# Fitting a minibinder to a YkoP-like domain

An arginine stands out on the surface of this target, a YkoP-like domain-containing protein from Eubacteriales. It shares a helix with a proline, a glycine and a methionine, placing a positive charge right beside a nonpolar patch. An 87-residue minibinder is modelled across both.

Target sequence: MIKRLIAPVFILWEKIFSRLNDIYTVENSPYGLLRMSIHPYSGDPLPLEDGSTLQPGEYVAELHISNTVIYSGKVGNVTVASDIHLLPLFREEMHNLARLARDGRLDPRVKALWGVTLFGPGVKRMGFQLRPLPSGKNATMLKAWMGFLRWIFSPPTARKRSRTSAARQAQEFWMSIKHLVEKYGN

Starting binder: SAKAEFRARKNAAIDRAAALLQRVDEVSPEGKPALLKEVQEGYRVTQALIEENRRNNPPDDREALKTEENLGFVIDHYDDMIKRLRQ

Predicted complex (target, then binder):
Amino acid sequence: MIKRLIAPVFILWEKIFSRLNDIYTVENSPYGLLRMSIHPYSGDPLPLEDGSTLQPGEYVAELHISNTVIYSGKVGNVTVASDIHLLPLFREEMHNLARLARDGRLDPRVKALWGVTLFGPGVKRMGFQLRPLPSGKNATMLKAWMGFLRWIFSPPTARKRSRTSAARQAQEFWMSIKHLVEKYGN
Amino acid sequence: SAKAEFRARKNAAIDRAAALLQRVDEVSPEGKPALLKEVQEGYRVTQALIEENRRNNPPDDREALKTEENLGFVIDHYDDMIKRLRQ
């Protein structure tokens, strides 16, 4: 019952937040699961797979997973009961994104995918590099925001999990567009 | 068929890992040693499925590569569960 009361309010907030931050569902997203925002990177330099470095001011596609889609318990025809069920769906979203990049439909300024993740294990297997959030005020606010989102979308037993998950989950992740196309562009 | 039977075992392994992950999220400290044994068994079963998939398929078969990656995600979760149960 509480989930049904909170979810409509949060869905409205997500729509407003997305419009204010230019976050949109990836073109031809097979599940509507992957959203992105293209903007200049503002963090510490990111080492890329080819030995180059992504500098602040260069463009990234910041990735977001739609929490409202996950919270419904269904993504397309697939029941999502666990993060383990989510990763194969996210892989298919990455194939779509790689095809967009290969076919010239992704903003050519974009050098890398980037984000801050609540993903559990398996992110490295997908080809992402990981780094703890940079120290500082923005990292603290972002960790607090990510913890709040987990609390809102977690079942009533979430307080058992939140102690451990909150301490481990806020990591920066990234992958160059070249690597995306090489790994997922077939 | 053999392919259908393997697919069913693969899906059962994925569901087993998901159920174990939920139990790891809820476990009390005194329950951790017994749960760790169950998690380690699930890990071994999943590894055996990966090896079977490799034996039974050409190395460039697209479905076999997808299956290996999906079971690899499961292994990654088992590694994390083991770490969490050890503290």

All the structures here are computed, and every shift in binding is a prediction rather than a measurement.

That arginine is the target's Arg125. The binder's helix 3 runs past it, also meeting the target's Pro121 and a second helical stretch that includes Ile84, Pro88 and Arg91. The binder's helix 1 reaches the target's Ile84, His85, Lys160 and Arg161. Each variant is built on the running best, initially the starting design, and compared with it.

## Helix 1 and the nonpolar patch

D25Q removes the charge from the binder's Asp25, a helix 1 residue that rests against the target's Arg161. Predicted binding is much weaker, and the binder no longer has a reliable placement on the target. Glutamine is longer and neutral, so the loss may reflect the value of a negative charge near this basic stretch of the target.

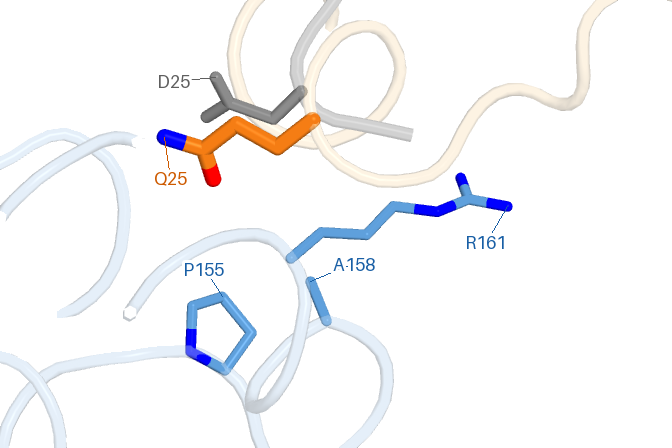
D25Q near the target's Pro155, Ala158 and Arg161, with the old side chain in gray, the new one in orange and target residues in blue. Only one of the repeated predictions is pictured each time, with dashes for its possible hydrogen bonds; the text counts only contacts that most of the models share.

F73R puts arginine in place of the binder's Phe73, whose ring extends from helix 3 to the target's Leu87, Pro88, Gly122, Arg125 and Met126. The result is far weaker predicted binding, with no dependable model of the complex. Burying a charge in this largely nonpolar patch is probably costly, especially beside the target's own positive Arg125.

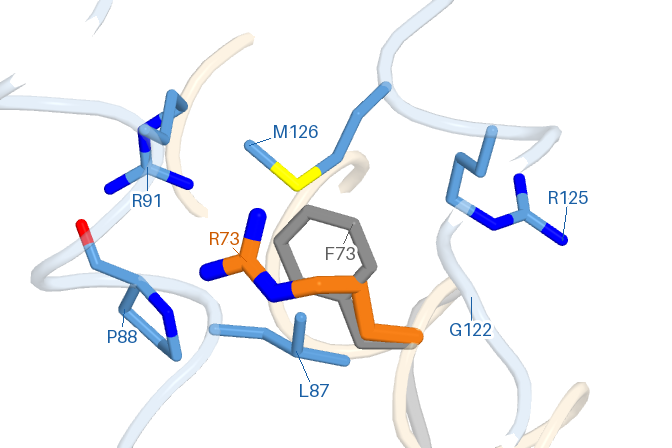
F73R, overlaid on the earlier design's pose, among the target's Leu87, Pro88, Arg125 and Met126.

A18S adds a hydroxyl to the binder's Ala18, which sits on helix 1 and only grazes the target's Ser82, Ile84 and His85. Predicted binding is stronger, and this variant becomes the running best. The new serine forms a hydrogen bond with Ser82 in a target loop, while the binder's Ile14 gains contact with the target's His85. Serine seems to reach a polar partner without needing much extra room.

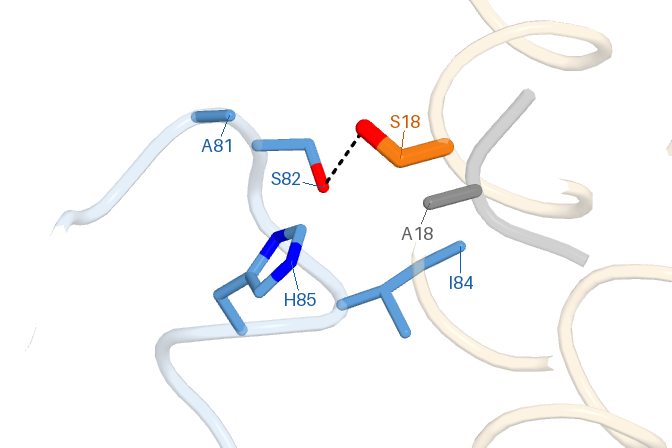
A18S beside the target's Ala81, Ser82, Ile84 and His85.

S18Y+E69D alters the binder's Ser18, with its hydrogen bond to the target's Ser82, and Glu69 on helix 3, which forms a salt bridge with the target's Arg91. Predicted binding weakens sharply, leaving the binder's position uncertain. Tyrosine may be too bulky beside the loop, or aspartate too short for the salt bridge, but their effects cannot be separated.

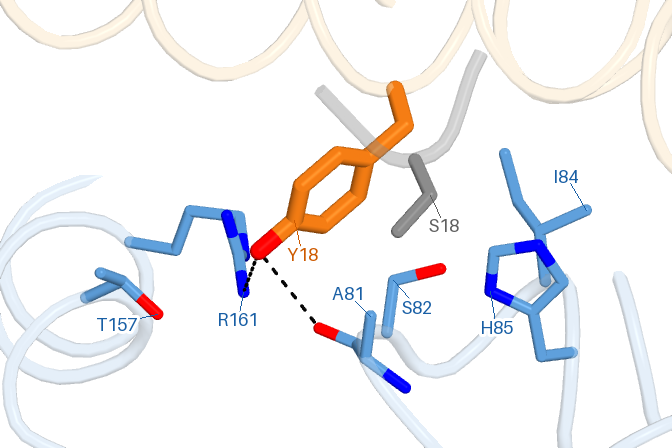
S18Y with the target's Ser82, Ile84, His85, Thr157 and Arg161.

In E26P+F73I, proline replaces the binder's Glu26, which in the running best only brushes the target's Ala158, Arg161 and Ser162. Isoleucine replaces the ring lying on the nonpolar patch. This pair is predicted to bind much more weakly, and no trustworthy arrangement emerges. Proline could disturb helix 1, and a branched isoleucine may cover the patch less well than a flat ring.

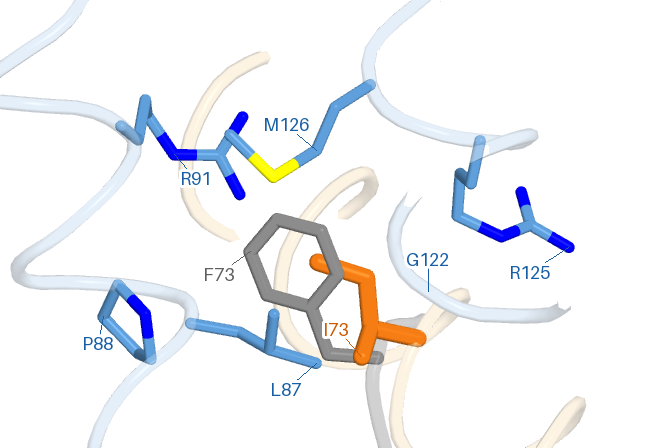
F73I with the target's Leu87, Pro88, Gly122, Arg125 and Met126.

## Around the target's Pro121 and Arg125

D76K+D80E changes two acids on the binder's helix 3. Asp76 lies against the target's Pro121 and Gly122 and forms a salt bridge with Arg125, while Asp80, a turn further along, leans on the same proline. Predicted binding is far weaker, without a well-defined complex. Lysine facing an arginine is the natural suspect, since attraction would become repulsion, though this variant alone cannot assign blame.

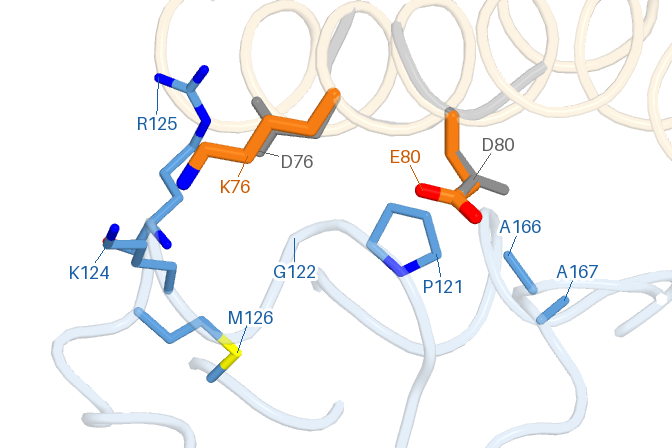
D76K+D80E, overlaid on the earlier design's pose, near the target's Pro121, Gly122, Lys124 and Arg125.

H77W enlarges the binder's His77, which nestles against the target's Ile84 and Pro121. A large drop in predicted binding follows, and the new contacts cannot be read with confidence. Although tryptophan generally suits nonpolar neighbors, its double ring may be too large for this space.

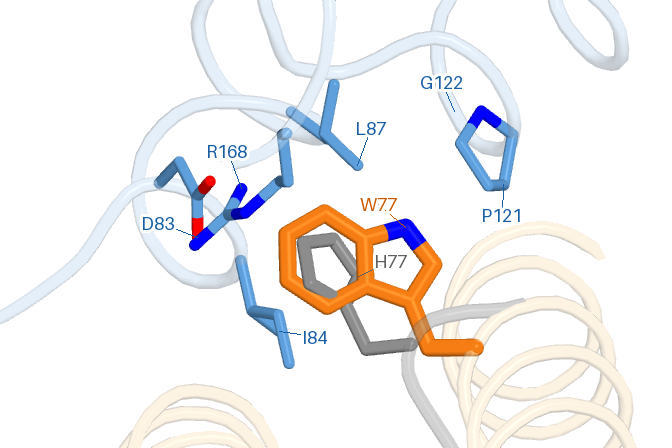
H77W among the target's Ile84, Leu87, Pro121 and Arg168.

E26W+D80S puts a large ring at the binder's lightly engaged Glu26 and shortens its Asp80, which touches the target's Pro121. Binding is predicted to be much weaker, and how the proteins would meet is unclear. The pair removes two negative charges from a binder facing a basic surface, which may matter as much as either change in shape.

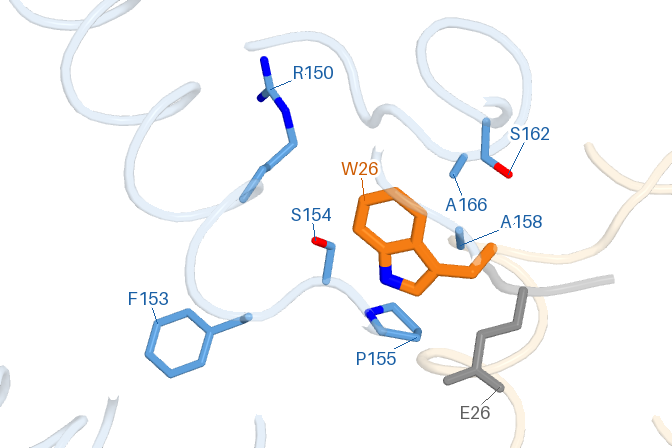
E26W with the target's Phe153, Pro155, Ala158 and Ser162.

G72L gives a side chain to the binder's Gly72, a helix 3 residue whose backbone hydrogen bonds to the target's Arg125. Predicted binding falls steeply. Leucine now presses against that arginine, but the hydrogen bond is gone. The binder's Phe73, Asp76 and His77 also lose their packing with the target's Pro88, Gly122 and Pro121, respectively. A new salt bridge from the binder's Asp25 to the target's Arg168 does not compensate. Glycine probably leaves room for the arginine and lets the whole helix lie close.

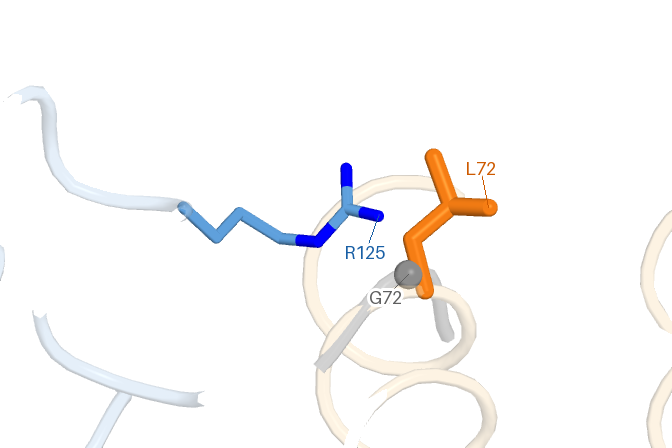
G72L next to the target's Arg125.

D76Q places a neutral amide at the binder's Asp76, the salt bridge partner of the target's Arg125 and a neighbor of its Pro121 and Gly122. Predicted binding is much weaker, with no convincing docked structure. Together with the earlier lysine variant, this suggests that the position needs its negative charge, although aspartate's short length may also count.

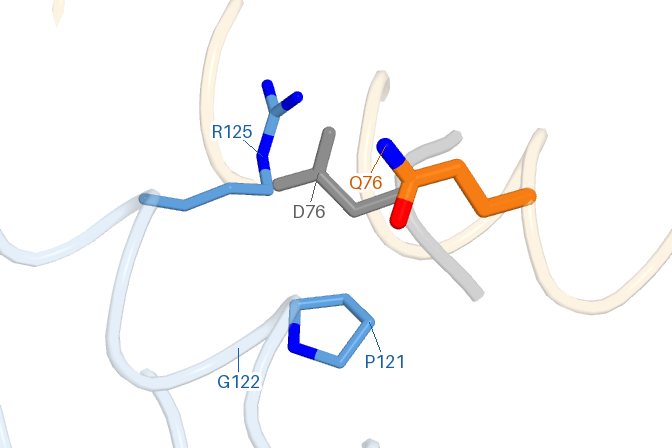
D76Q beside the target's Pro121, Gly122 and Arg125.

N70S+F73R revisits arginine in place of the ring on the nonpolar patch. It also shortens the binder's Asn70, which contacts the target's Pro88 and hydrogen bonds to Arg91. The variant's predicted binding is far weaker and its placement unreliable. F73R already caused a large loss alone in the starting design, so little can be learned here about serine.

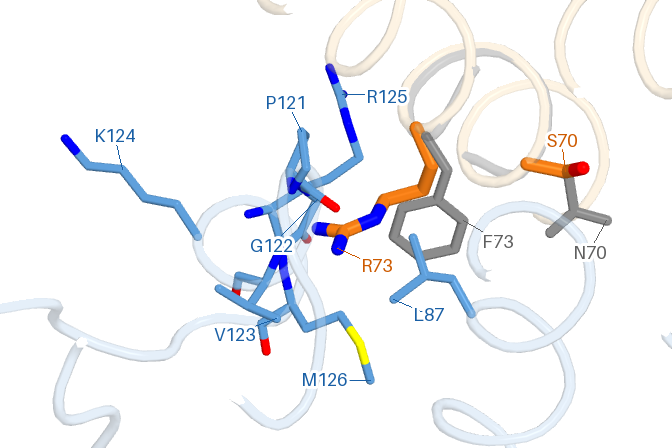
N70S+F73R, overlaid on the earlier design's pose, with the target's Leu87, Pro121, Arg125 and Met126.

T67S+D80E trims the binder's Thr67, a helix 3 residue with no consistent target contact, and lengthens its Asp80 beside the target's Pro121. Predicted binding strengthens, and both changes join the running best. The binder's Glu80 keeps the proline contact and adds a salt bridge to the target's Arg168, while the binder's Lys66 pairs with the target's Glu92. Ser67 still has no regular partner. Glutamate's extra reach is a plausible explanation, though neither change is tested alone. Its presence here also points to lysine as the likelier problem in D76K+D80E.

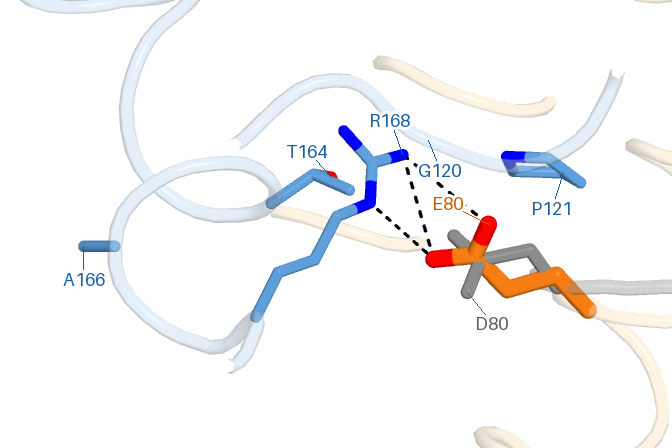
D80E with the target's Gly120, Pro121, Thr164 and Arg168.

## Along the target's Ser82 to Arg91

V74A shrinks the binder's Val74, which makes only glancing contact from helix 3 with the target's Ile84. Predicted binding is stronger, so the alanine is carried forward. It touches Ile84 just as lightly, and the binder's Ile14 loses its packing with the target's His85. These contacts do not explain the gain.

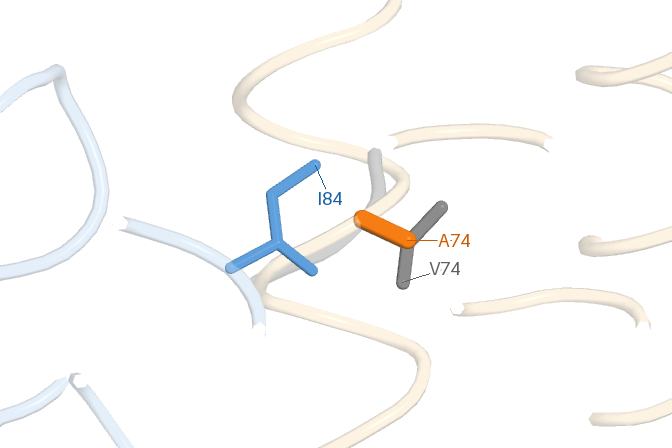
V74A near the target's Ile84.

N70V puts a nonpolar side chain at the binder's Asn70, which sits against the target's Pro88 and hydrogen bonds to Arg91. Much weaker predicted binding results. Valine keeps the proline contact but cannot make the hydrogen bond, and the binder's Glu69 no longer rests on the target's Arg125. New packing appears elsewhere, from the binder's Ile14 to the target's Ile84 and His85, and from the binder's Asp25 to the target's Arg168. The lost polar link probably matters more than these additions.

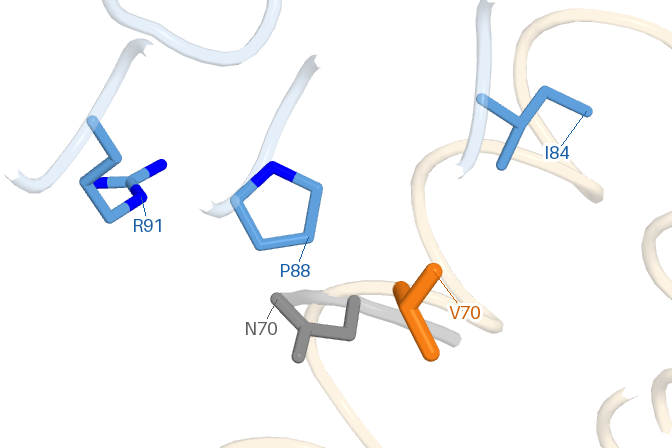
N70V with the target's Ile84, Pro88 and Arg91.

S18D+A74V introduces an acid at the binder's Ser18, the hydrogen bond partner of the target's Ser82, and restores valine at Ala74, which skims the target's Ile84. Predicted binding is weaker, and the running best stands. Aspartate retains the hydrogen bond and fits against the target's Ser82 and His85, the binder's Ile14 regains its contact with that histidine, and valine remains at the fringe of Ile84. Undoing the favorable V74A could account for the loss, so aspartate's own effect is uncertain.

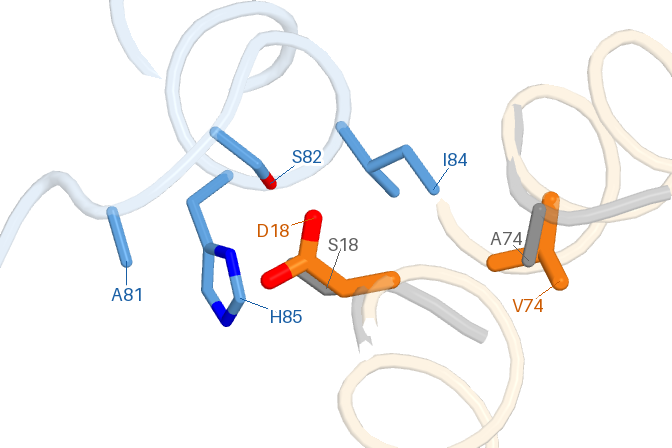
S18D+A74V beside the target's Ala81, Ser82, Ile84 and His85.

## The whole interface

The best design overall carries A18S+T67S+V74A+D80E. Its predicted binding is much stronger than that of the starting design, and its interface is modelled with confidence.

Final binder: SAKAEFRARKNAAIDRASALLQRVDEVSPEGKPALLKEVQEGYRVTQALIEENRRNNPPDDREALKSEENLGFAIDHYDEMIKRLRQ

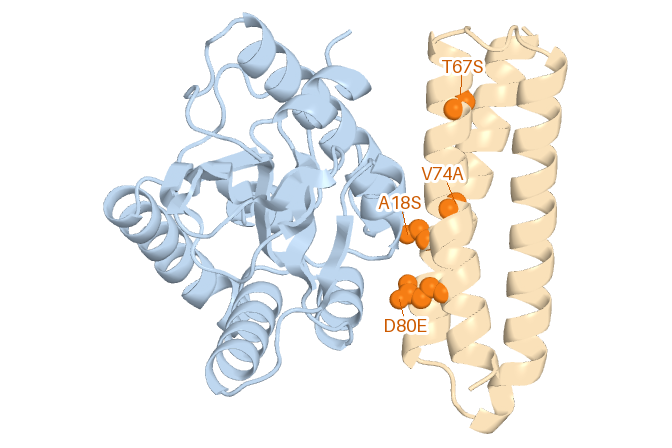
The final complex, with the target in pale blue, the binder in pale orange and side chains that differ from the start as orange spheres.

The predictions favor a binder whose helix 3 lies close to the target. Phe73 supplies a flat, nonpolar ring for the patch around the target's Leu87 and Met126, and His77 a modest ring against the target's Ile84 and Pro121. Glycine at binder position 72 appears to leave room for the target's Arg125, and alanine is preferred to valine at 74 for reasons that remain unclear.

Around that center, the favored design gives the target's arginines polar partners. The binder's Asp76 meets Arg125, its Glu69 and Asn70 meet Arg91, and its Glu80, which arrived together with Ser67, reaches Arg168. On helix 1, the predictions favor a small hydrogen-bonding residue at 18 for the target's Ser82, and aspartate over glutamine at 25, which ends up hydrogen bonded to the target's Thr164.

The changes to avoid, by these predictions, are a positive charge in the nonpolar patch, added bulk at binder positions 72 or 77, neutralizing the acids at 25 or 76, and trading the hydrogen bond at 70 for nonpolar contact alone.